Student: I keep looking at one acidic side chain, a glutamate in the middle of this site with a lysine on either side of it. The target is a bacterial AraC family transcriptional regulator, and the starting binder is a nanobody.
Target sequence: MILLFCEIMRQYKDRQIFAGRRDIRQIMEILDYIEKNCLSITLKSTADHFGFHPNYLSSYIKKSTGQSFKELIIMQKMCQACFYLTNTEMPVYEIAEKIGYDNLGFFYKEFEKLYHMTPQTYRQLKI
Starting nanobody sequence: QVQLQESGGGLVQPGGSLRLSCAASGLTVSSTTASWYRQAPGKERELVATTSAVTGITQYADSVKGRFTISRDNAKNTVSLQMNSLKPEDTAVYYCNLLDVRRDSAPEYWGQGTQVTVSS

Predicted structure:
Amino acid sequence: MILLFCEIMRQYKDRQIFAGRRDIRQIMEILDYIEKNCLSITLKSTADHFGFHPNYLSSYIKKSTGQSFKELIIMQKMCQACFYLTNTEMPVYEIAEKIGYDNLGFFYKEFEKLYHMTPQTYRQLKI
Amino acid sequence: QVQLQESGGGLVQPGGSLRLSCAASGLTVSSTTASWYRQAPGKERELVATTSAVTGITQYADSVKGRFTISRDNAKNTVSLQMNSLKPEDTAVYYCNLLDVRRDSAPEYWGQGTQVTVSS
């Protein structure tokens, strides 16, 4: 939860995404679920978990966070990658595999979309 | 076969300028995330500048911000580092690093290094 929520705030500092306390509680529960289960869930299975129709959940997530469900999954995977990069000496290819990427080039592209640098560069800067 | 050839290093007085160049063959520079690193004697290799092939965003180490500029010349297939207001602390071997994010293995290529010496 805290990692995914913080990453959303970092990417979208100037947007008022989370309005009102009631809105925050529900979306925070969804984000916490995504954070804990990102390697195994789909939009449909997540909607079923919370008792929503998938279309409703999709719209609610987008309205609440500015991100699609798929984008949140990717963001959570990249947050996990950053954790390994800064707290371990694990090789980048092993990090990619651990978070579900078989194609290292694709992992680098997704990582660079969020952080604008390679994972190796990120590790050196310790951001 | 990929080859990187660095040039432009040398001896320069404090406050002077140098322009490093990294010419690539067997690899299209525009599709790579390009970086310059440096290593001074007795120190670990450190990032100087990087420019993303994915986003086009450029980042610099704090010690060189405002003095160094990384750039690409796609027509010449080169990456350059313009170094202005050089200080003795900039003395190091400078390395070009290119990473091809389009390939599945994300191969990383390094130049041989070029010496930059800043002394009075």
What meets that glutamate?

Tutor: It is the target's Glu112, on a helix with Lys109 and Lys113. In the starting model, the nanobody's Thr33 (CDR1) and Ser52 (CDR2) both hydrogen-bond to it. Elsewhere, the binder's Gln59 holds the backbone of target Tyr115, and its CDR3 lies near target Leu104 and Tyr108. Residues are numbered straight along each chain. Keep in mind that the structures and the binding outcomes are all computed; nobody has measured them in a laboratory.

Student: Take Ser52→Thr/Gln59→Met, both in CDR2, with Arg103→Tyr in CDR3. What happens?

Tutor: The design is predicted to diminish binding greatly, so the parent sequence stays. In the parent, Ser52 hydrogen-bonds to target Glu112, Gln59 to the backbone of target Tyr115, and Arg103 only grazes target Gly105. The model can't place the new side chains reliably, so contacts don't explain the drop. One likely factor is that methionine has no amide to replace glutamine's hydrogen bond.

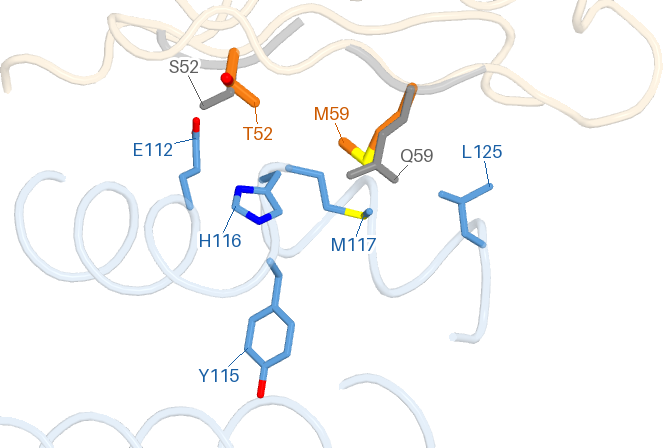
Ser52→Thr and Gln59→Met laid onto the earlier design's pose, with the old side chains gray, the new ones orange, and target residues Glu112, Tyr115, His116, Met117 and Leu125 blue. These views use one predicted model apiece and draw its polar contacts as dashes; a bond that most other predictions lack is treated as absent in the text.

Student: Now three CDR3 swaps on the starting sequence: Leu99→Gln/Val101→Met/Ala106→Val.

Tutor: Predicted affinity increases greatly, and this design becomes the parent sequence. Leu99 packed on target Tyr108; Gln99 instead hydrogen-bonds to target Thr118 and Gln120. Val101 touched only target Lys109, while Met101 spans Tyr108, Lys109 and Glu112. Val106 keeps Ala106's packing on Tyr108 but not on Leu104. A polar side chain probably suits the threonine and glutamine near position 99, though the three swaps can't be credited separately.

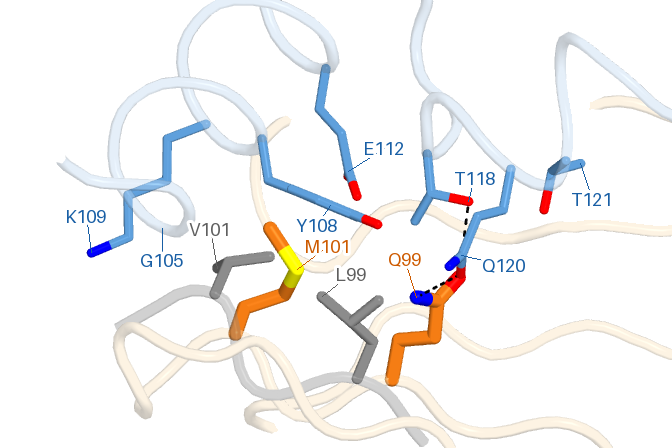
Leu99→Gln and Val101→Met beside target residues Gly105, Tyr108, Lys109, Glu112, Thr118, Gln120 and Thr121.

Student: Next, Ser35→Asp in CDR1 with Val54→Thr in CDR2. Doesn't another acid look risky near Glu112?

Tutor: The pair is predicted to boost binding, and it is carried forward. Asp35 settles against target Thr121, not Glu112, and hydrogen-bonds to it where Ser35 barely reached. Val54 could only pack on Lys109 and Glu112; Thr54 also hydrogen-bonds to Glu112 and packs on Lys113. The likely gain is polarity, since both new side chains can hydrogen-bond to polar neighbors. Which swap matters more is unresolved.

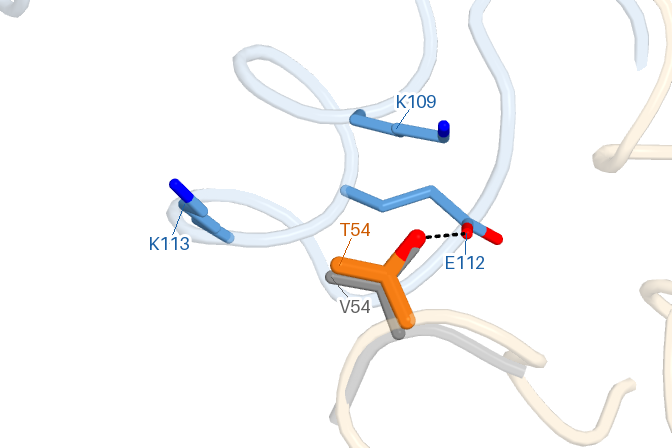
Val54→Thr beside target residues Lys109, Glu112 and Lys113.

Student: What about Gln59→His in CDR2 with Gln99→Leu/Asp104→Ser in CDR3?

Tutor: Predicted affinity decreases sharply, and the parent sequence is kept. There, Gln59 hydrogen-bonds to the backbone of target Tyr115 and His116, Gln99 to target Thr118 and Thr121, and Asp104 pairs backbone to backbone with target Gly105. None of the replacements is placed with confidence. Leucine can't hydrogen-bond through its side chain, which may be part of the loss, but the three swaps are tangled together.

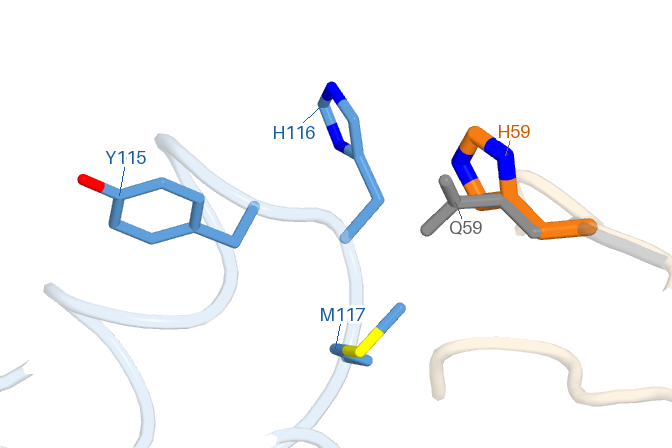
Gln59→His laid onto the earlier design's pose, beside target residues Tyr115, His116 and Met117.

Student: Then Thr33→Glu in CDR1 and Ser52→Asp in CDR2, the two positions that hold Glu112.

Tutor: This design is predicted to diminish binding by a wide margin, and it is dropped. Thr33 and Ser52 are small, neutral partners for target Glu112, and they also touch Thr118 and His116 respectively. The new pose is unreliable, but two more negative charges beside a glutamate would be expected to repel it.

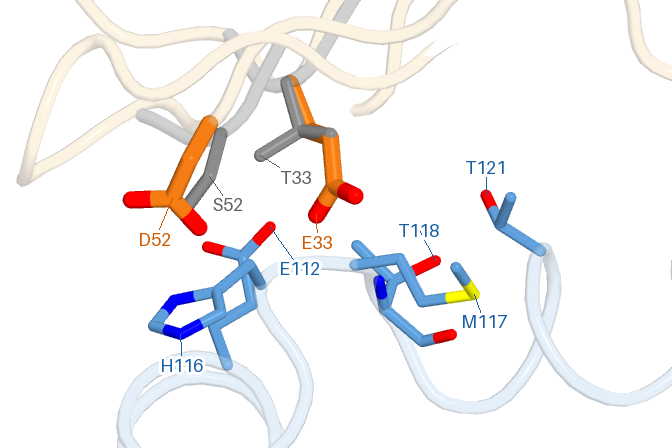
Thr33→Glu and Ser52→Asp laid onto the earlier design's pose, beside target residues Glu112, His116, Met117, Thr118 and Thr121.

Student: And Thr50→Asn in CDR2 with Asp104→Glu in CDR3?

Tutor: Predicted affinity is essentially unchanged, so the parent sequence stays. Asn50, like Thr50, only skims target His116, Met117 and Thr121. Glu104 keeps the backbone pairing with target Gly105 and adds a hydrogen bond and packing at Asn103, presumably because its side chain is longer. That extra contact brings no predicted benefit here, and the contacts don't say why.

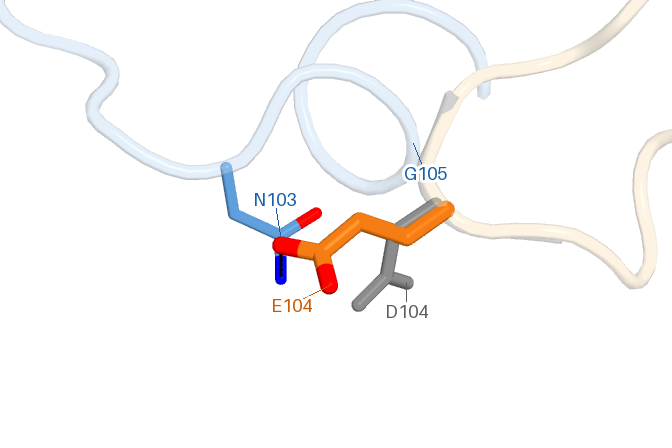
Asp104→Glu beside target residues Asn103 and Gly105.

Student: If acids are a poor match for Glu112, try a base: Thr33→Arg, with Ser52→Met and Asp104→Ser.

Tutor: Binding is again predicted to fall a long way, and the parent sequence holds. Arginine's charge is opposite to that of target Glu112, yet any attraction doesn't rescue the design. Thr33 and Ser52 both hydrogen-bond to Glu112 in the parent, and methionine's side chain is a poor substitute for serine's hydroxyl. With no dependable pose and three swaps at once, the blame can't be divided.

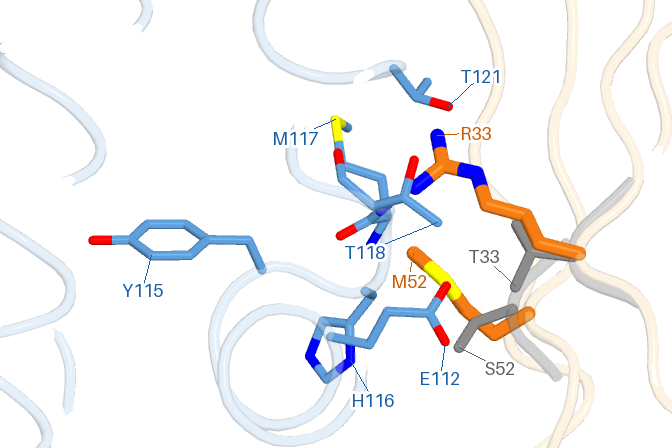
Thr33→Arg and Ser52→Met laid onto the earlier design's pose, beside target residues Glu112, Tyr115, His116, Met117, Thr118 and Thr121.

Student: Now a smaller change in CDR1: Thr32→Ala/Thr33→Ser.

Tutor: The design is predicted to boost binding and becomes the parent sequence. Position 32 has no steady target contact before or after. Ser33 keeps the hydrogen bond to target Glu112 but gives up Thr33's packing on Thr118. So the contacts don't account for the gain; they show only that the hydroxyl, which both residues carry, still does its job.

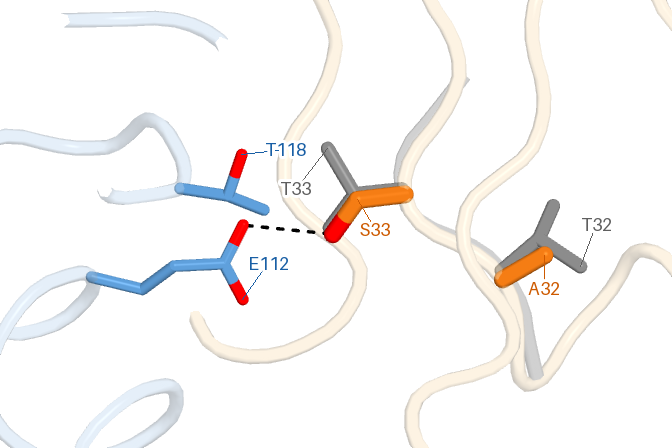
Thr32→Ala and Thr33→Ser beside target residues Glu112 and Thr118.

Student: What do Asp35→Ser in CDR1 and Met101→Val in CDR3 do? Both restore starting residues.

Tutor: Predicted affinity decreases, and neither swap is kept. Asp35 hydrogen-bonds to and packs on target Thr121, which Ser35 just grazes. Met101 covers target Tyr108, Lys109 and Glu112, while Val101 keeps only Tyr108. Both replacements are shorter, which probably explains the lost reach. The result agrees with the earlier gains, without separating the two positions.

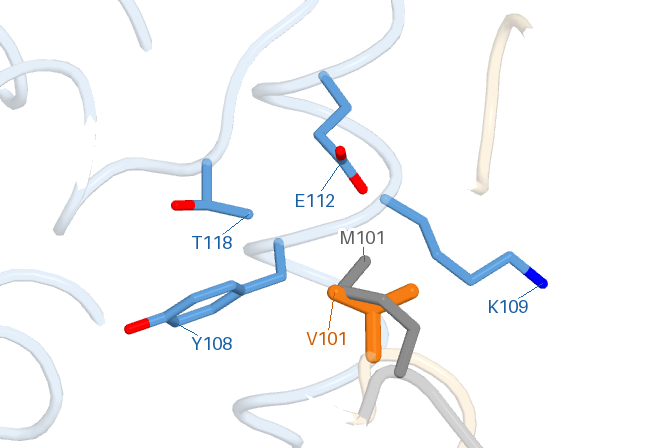
Met101→Val beside target residues Tyr108, Lys109, Glu112 and Thr118.

Student: Consider two CDR3 residues at the edge: Ser105→Gly/Glu108→Val.

Tutor: They are predicted to diminish binding, so the parent sequence remains. Position 105 only brushes target Leu104 either way, and Glu108's faint touch on target Gln120 disappears with valine. The clearer loss is next door, where the binder's Asp104 no longer pairs with the backbone of target Gly105. Glycine's flexibility may loosen the loop there, though that is only an inference.

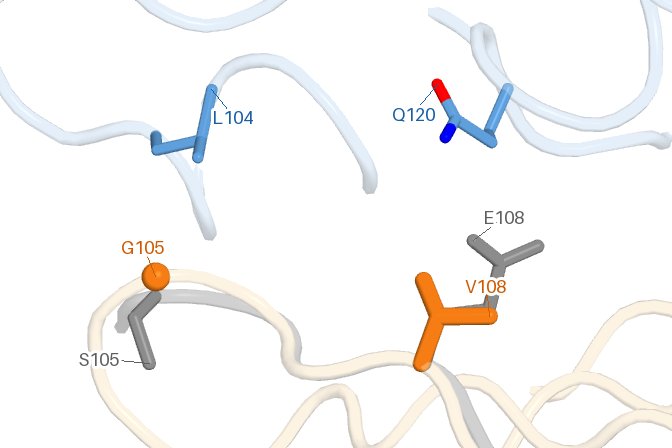
Ser105→Gly and Glu108→Val beside target residues Leu104 and Gln120.

Student: In CDR2, how about Thr54→Ile with Gln59→Tyr?

Tutor: Predicted affinity decreases, and the pair is set aside. Thr54 hydrogen-bonds to target Glu112 through both side chain and backbone; Ile54 can only pack on Glu112 and Lys109. Tyr59 gives up Gln59's hydrogen bonds to the backbone of target Tyr115 and His116, and packs on Met117 and Leu125 instead. It seems that added greasy or aromatic contact doesn't repay the lost polar ones.

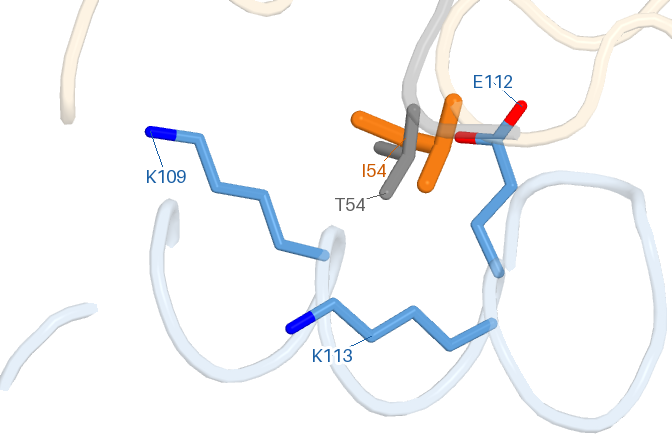
Thr54→Ile beside target residues Lys109, Glu112 and Lys113.

Student: Next is Ser33→Tyr in CDR1, plus Ala53→Lys/Ile57→Gly in CDR2.

Tutor: The design is predicted to diminish binding greatly, despite some new contacts. Tyr33 still hydrogen-bonds to target Glu112 and packs on Tyr108 and Thr118 as well, and Lys53 gains a backbone hydrogen bond to Glu112. But Gly57, with no side chain, loses Ile57's packing on target His116, and the hydrogen bonds from the binder's Thr55 and Gln59 vanish too. The bulk of tyrosine may have shifted CDR2, but the swaps can't be separated. The parent sequence stays.

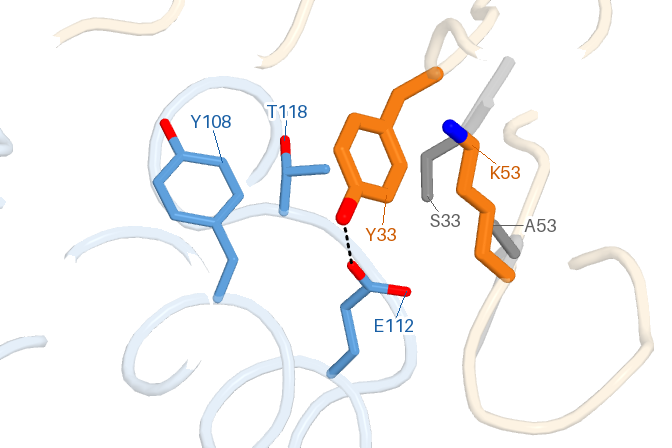
Ser33→Tyr and Ala53→Lys beside target residues Tyr108, Glu112 and Thr118.

Student: And two subtle ones, Asp35→Asn in CDR1 and Val106→Leu in CDR3?

Tutor: Subtle on paper, but predicted affinity decreases sharply, and the parent sequence is retained. Asn35 is close to aspartate in size yet loses both the hydrogen bond and the packing at target Thr121, so the negative charge may matter. Leu106 still packs on target Leu104 and Tyr108, but neighboring CDR3 contacts from Gln99, Met101 and Asp104 weaken. Either swap could be responsible.

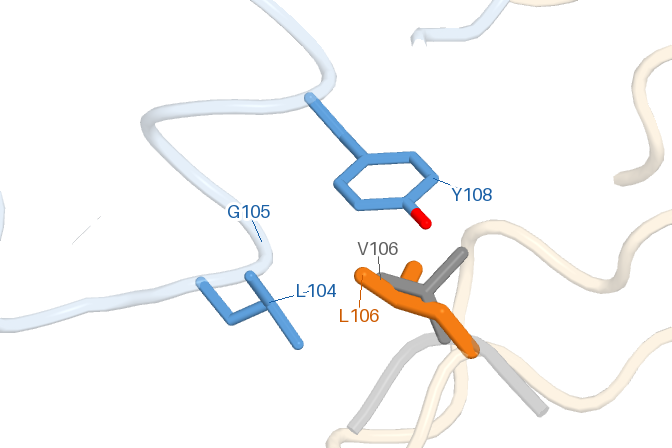
Val106→Leu beside target residues Leu104, Gly105 and Tyr108.

Student: What if Ser33→Met in CDR1 joins Ile57→Pro in CDR2?

Tutor: Binding is predicted to drop severely, and the design is rejected. Ser33 hydrogen-bonds to target Glu112, and Ile57 packs on target His116. The model gives no trustworthy view of the replacements, but methionine lacks the hydroxyl that serine offers the glutamate.

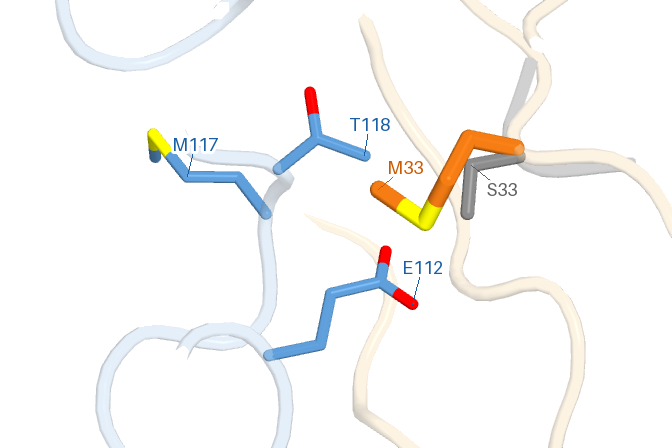
Ser33→Met laid onto the earlier design's pose, beside target residues Glu112, Met117 and Thr118.

Student: Then three in CDR3: Gln99→Leu/Ser105→Tyr/Val106→Pro.

Tutor: Predicted affinity decreases by a large margin, and the parent sequence is unchanged. Leu99 turns to target Tyr108 and abandons Gln99's hydrogen bonds to Thr118 and Thr121. Tyr105 packs on target Leu104, while Pro106 trades Leu104 for Gly105 and stays on Tyr108. Extra nonpolar contact apparently doesn't make up for the lost polar ones, although proline's rigidity could also contribute.

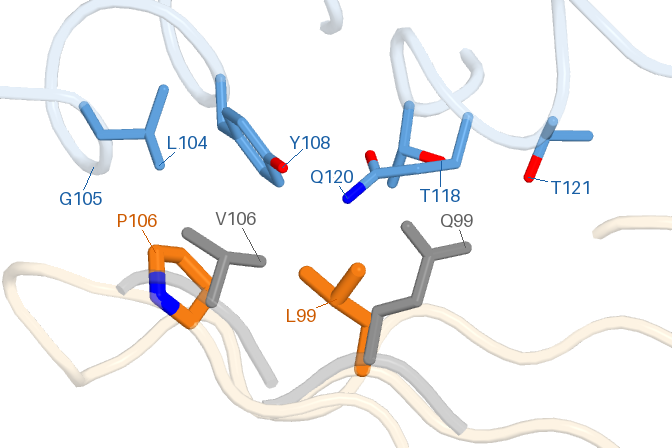
Gln99→Leu and Val106→Pro beside target residues Leu104, Gly105, Tyr108, Thr118, Gln120 and Thr121.

Student: So which design finishes best?

Tutor: The one with Ala32 and Ser33, built on Asp35, Thr54, Gln99, Met101 and Val106. It is predicted to bind far better than the starting nanobody.
Final nanobody sequence: QVQLQESGGGLVQPGGSLRLSCAASGLTVSSASADWYRQAPGKERELVATTSATTGITQYADSVKGRFTISRDNAKNTVSLQMNSLKPEDTAVYYCNLQDMRRDSVPEYWGQGTQVTVSS

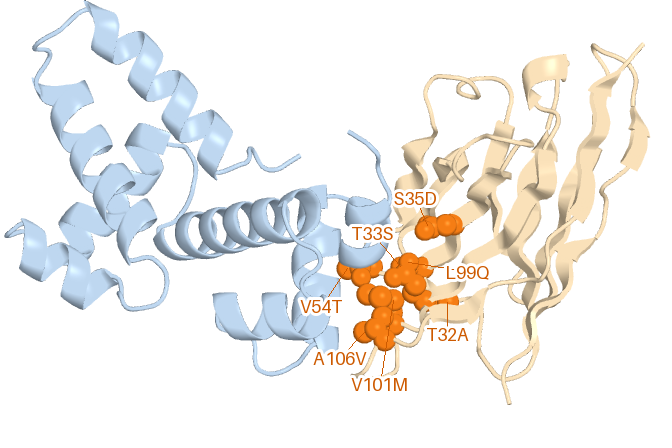
The whole final complex, with the target pale blue, the binder pale orange, and the side chains that differ from the start as orange spheres.

Student: What does this target want from a binder, then?

Tutor: Around target Glu112, the predictions favor small, neutral hydroxyl residues: serine at binder position 33, serine at 52 and threonine at 54. Acidic, basic, aromatic and greasy replacements at 33 all sat in designs that fell far, though always alongside other swaps. Near target Thr121, they favor aspartate at 35; serine and asparagine there both came with losses.

Gln59 looks worth keeping for the target backbone at Tyr115 and His116, since methionine, histidine and tyrosine all appeared in weaker designs. Ile57 supplies packing on target His116, and neither glycine nor proline replaced it successfully.

In CDR3, the predictions favor a polar glutamine at 99 for target Thr118 and Thr121, a long, flexible methionine at 101 across Tyr108, Lys109 and Glu112, and a compact valine at 106 against Leu104 and Tyr108. At 104, aspartate and glutamate look interchangeable, while serine appeared only in designs that fell far.

The main things to avoid are extra negative charge right beside Glu112 and giving up hydrogen bonds for greasy contact. Because every design changed at least two residues, treat each of these as a lead to test one swap at a time.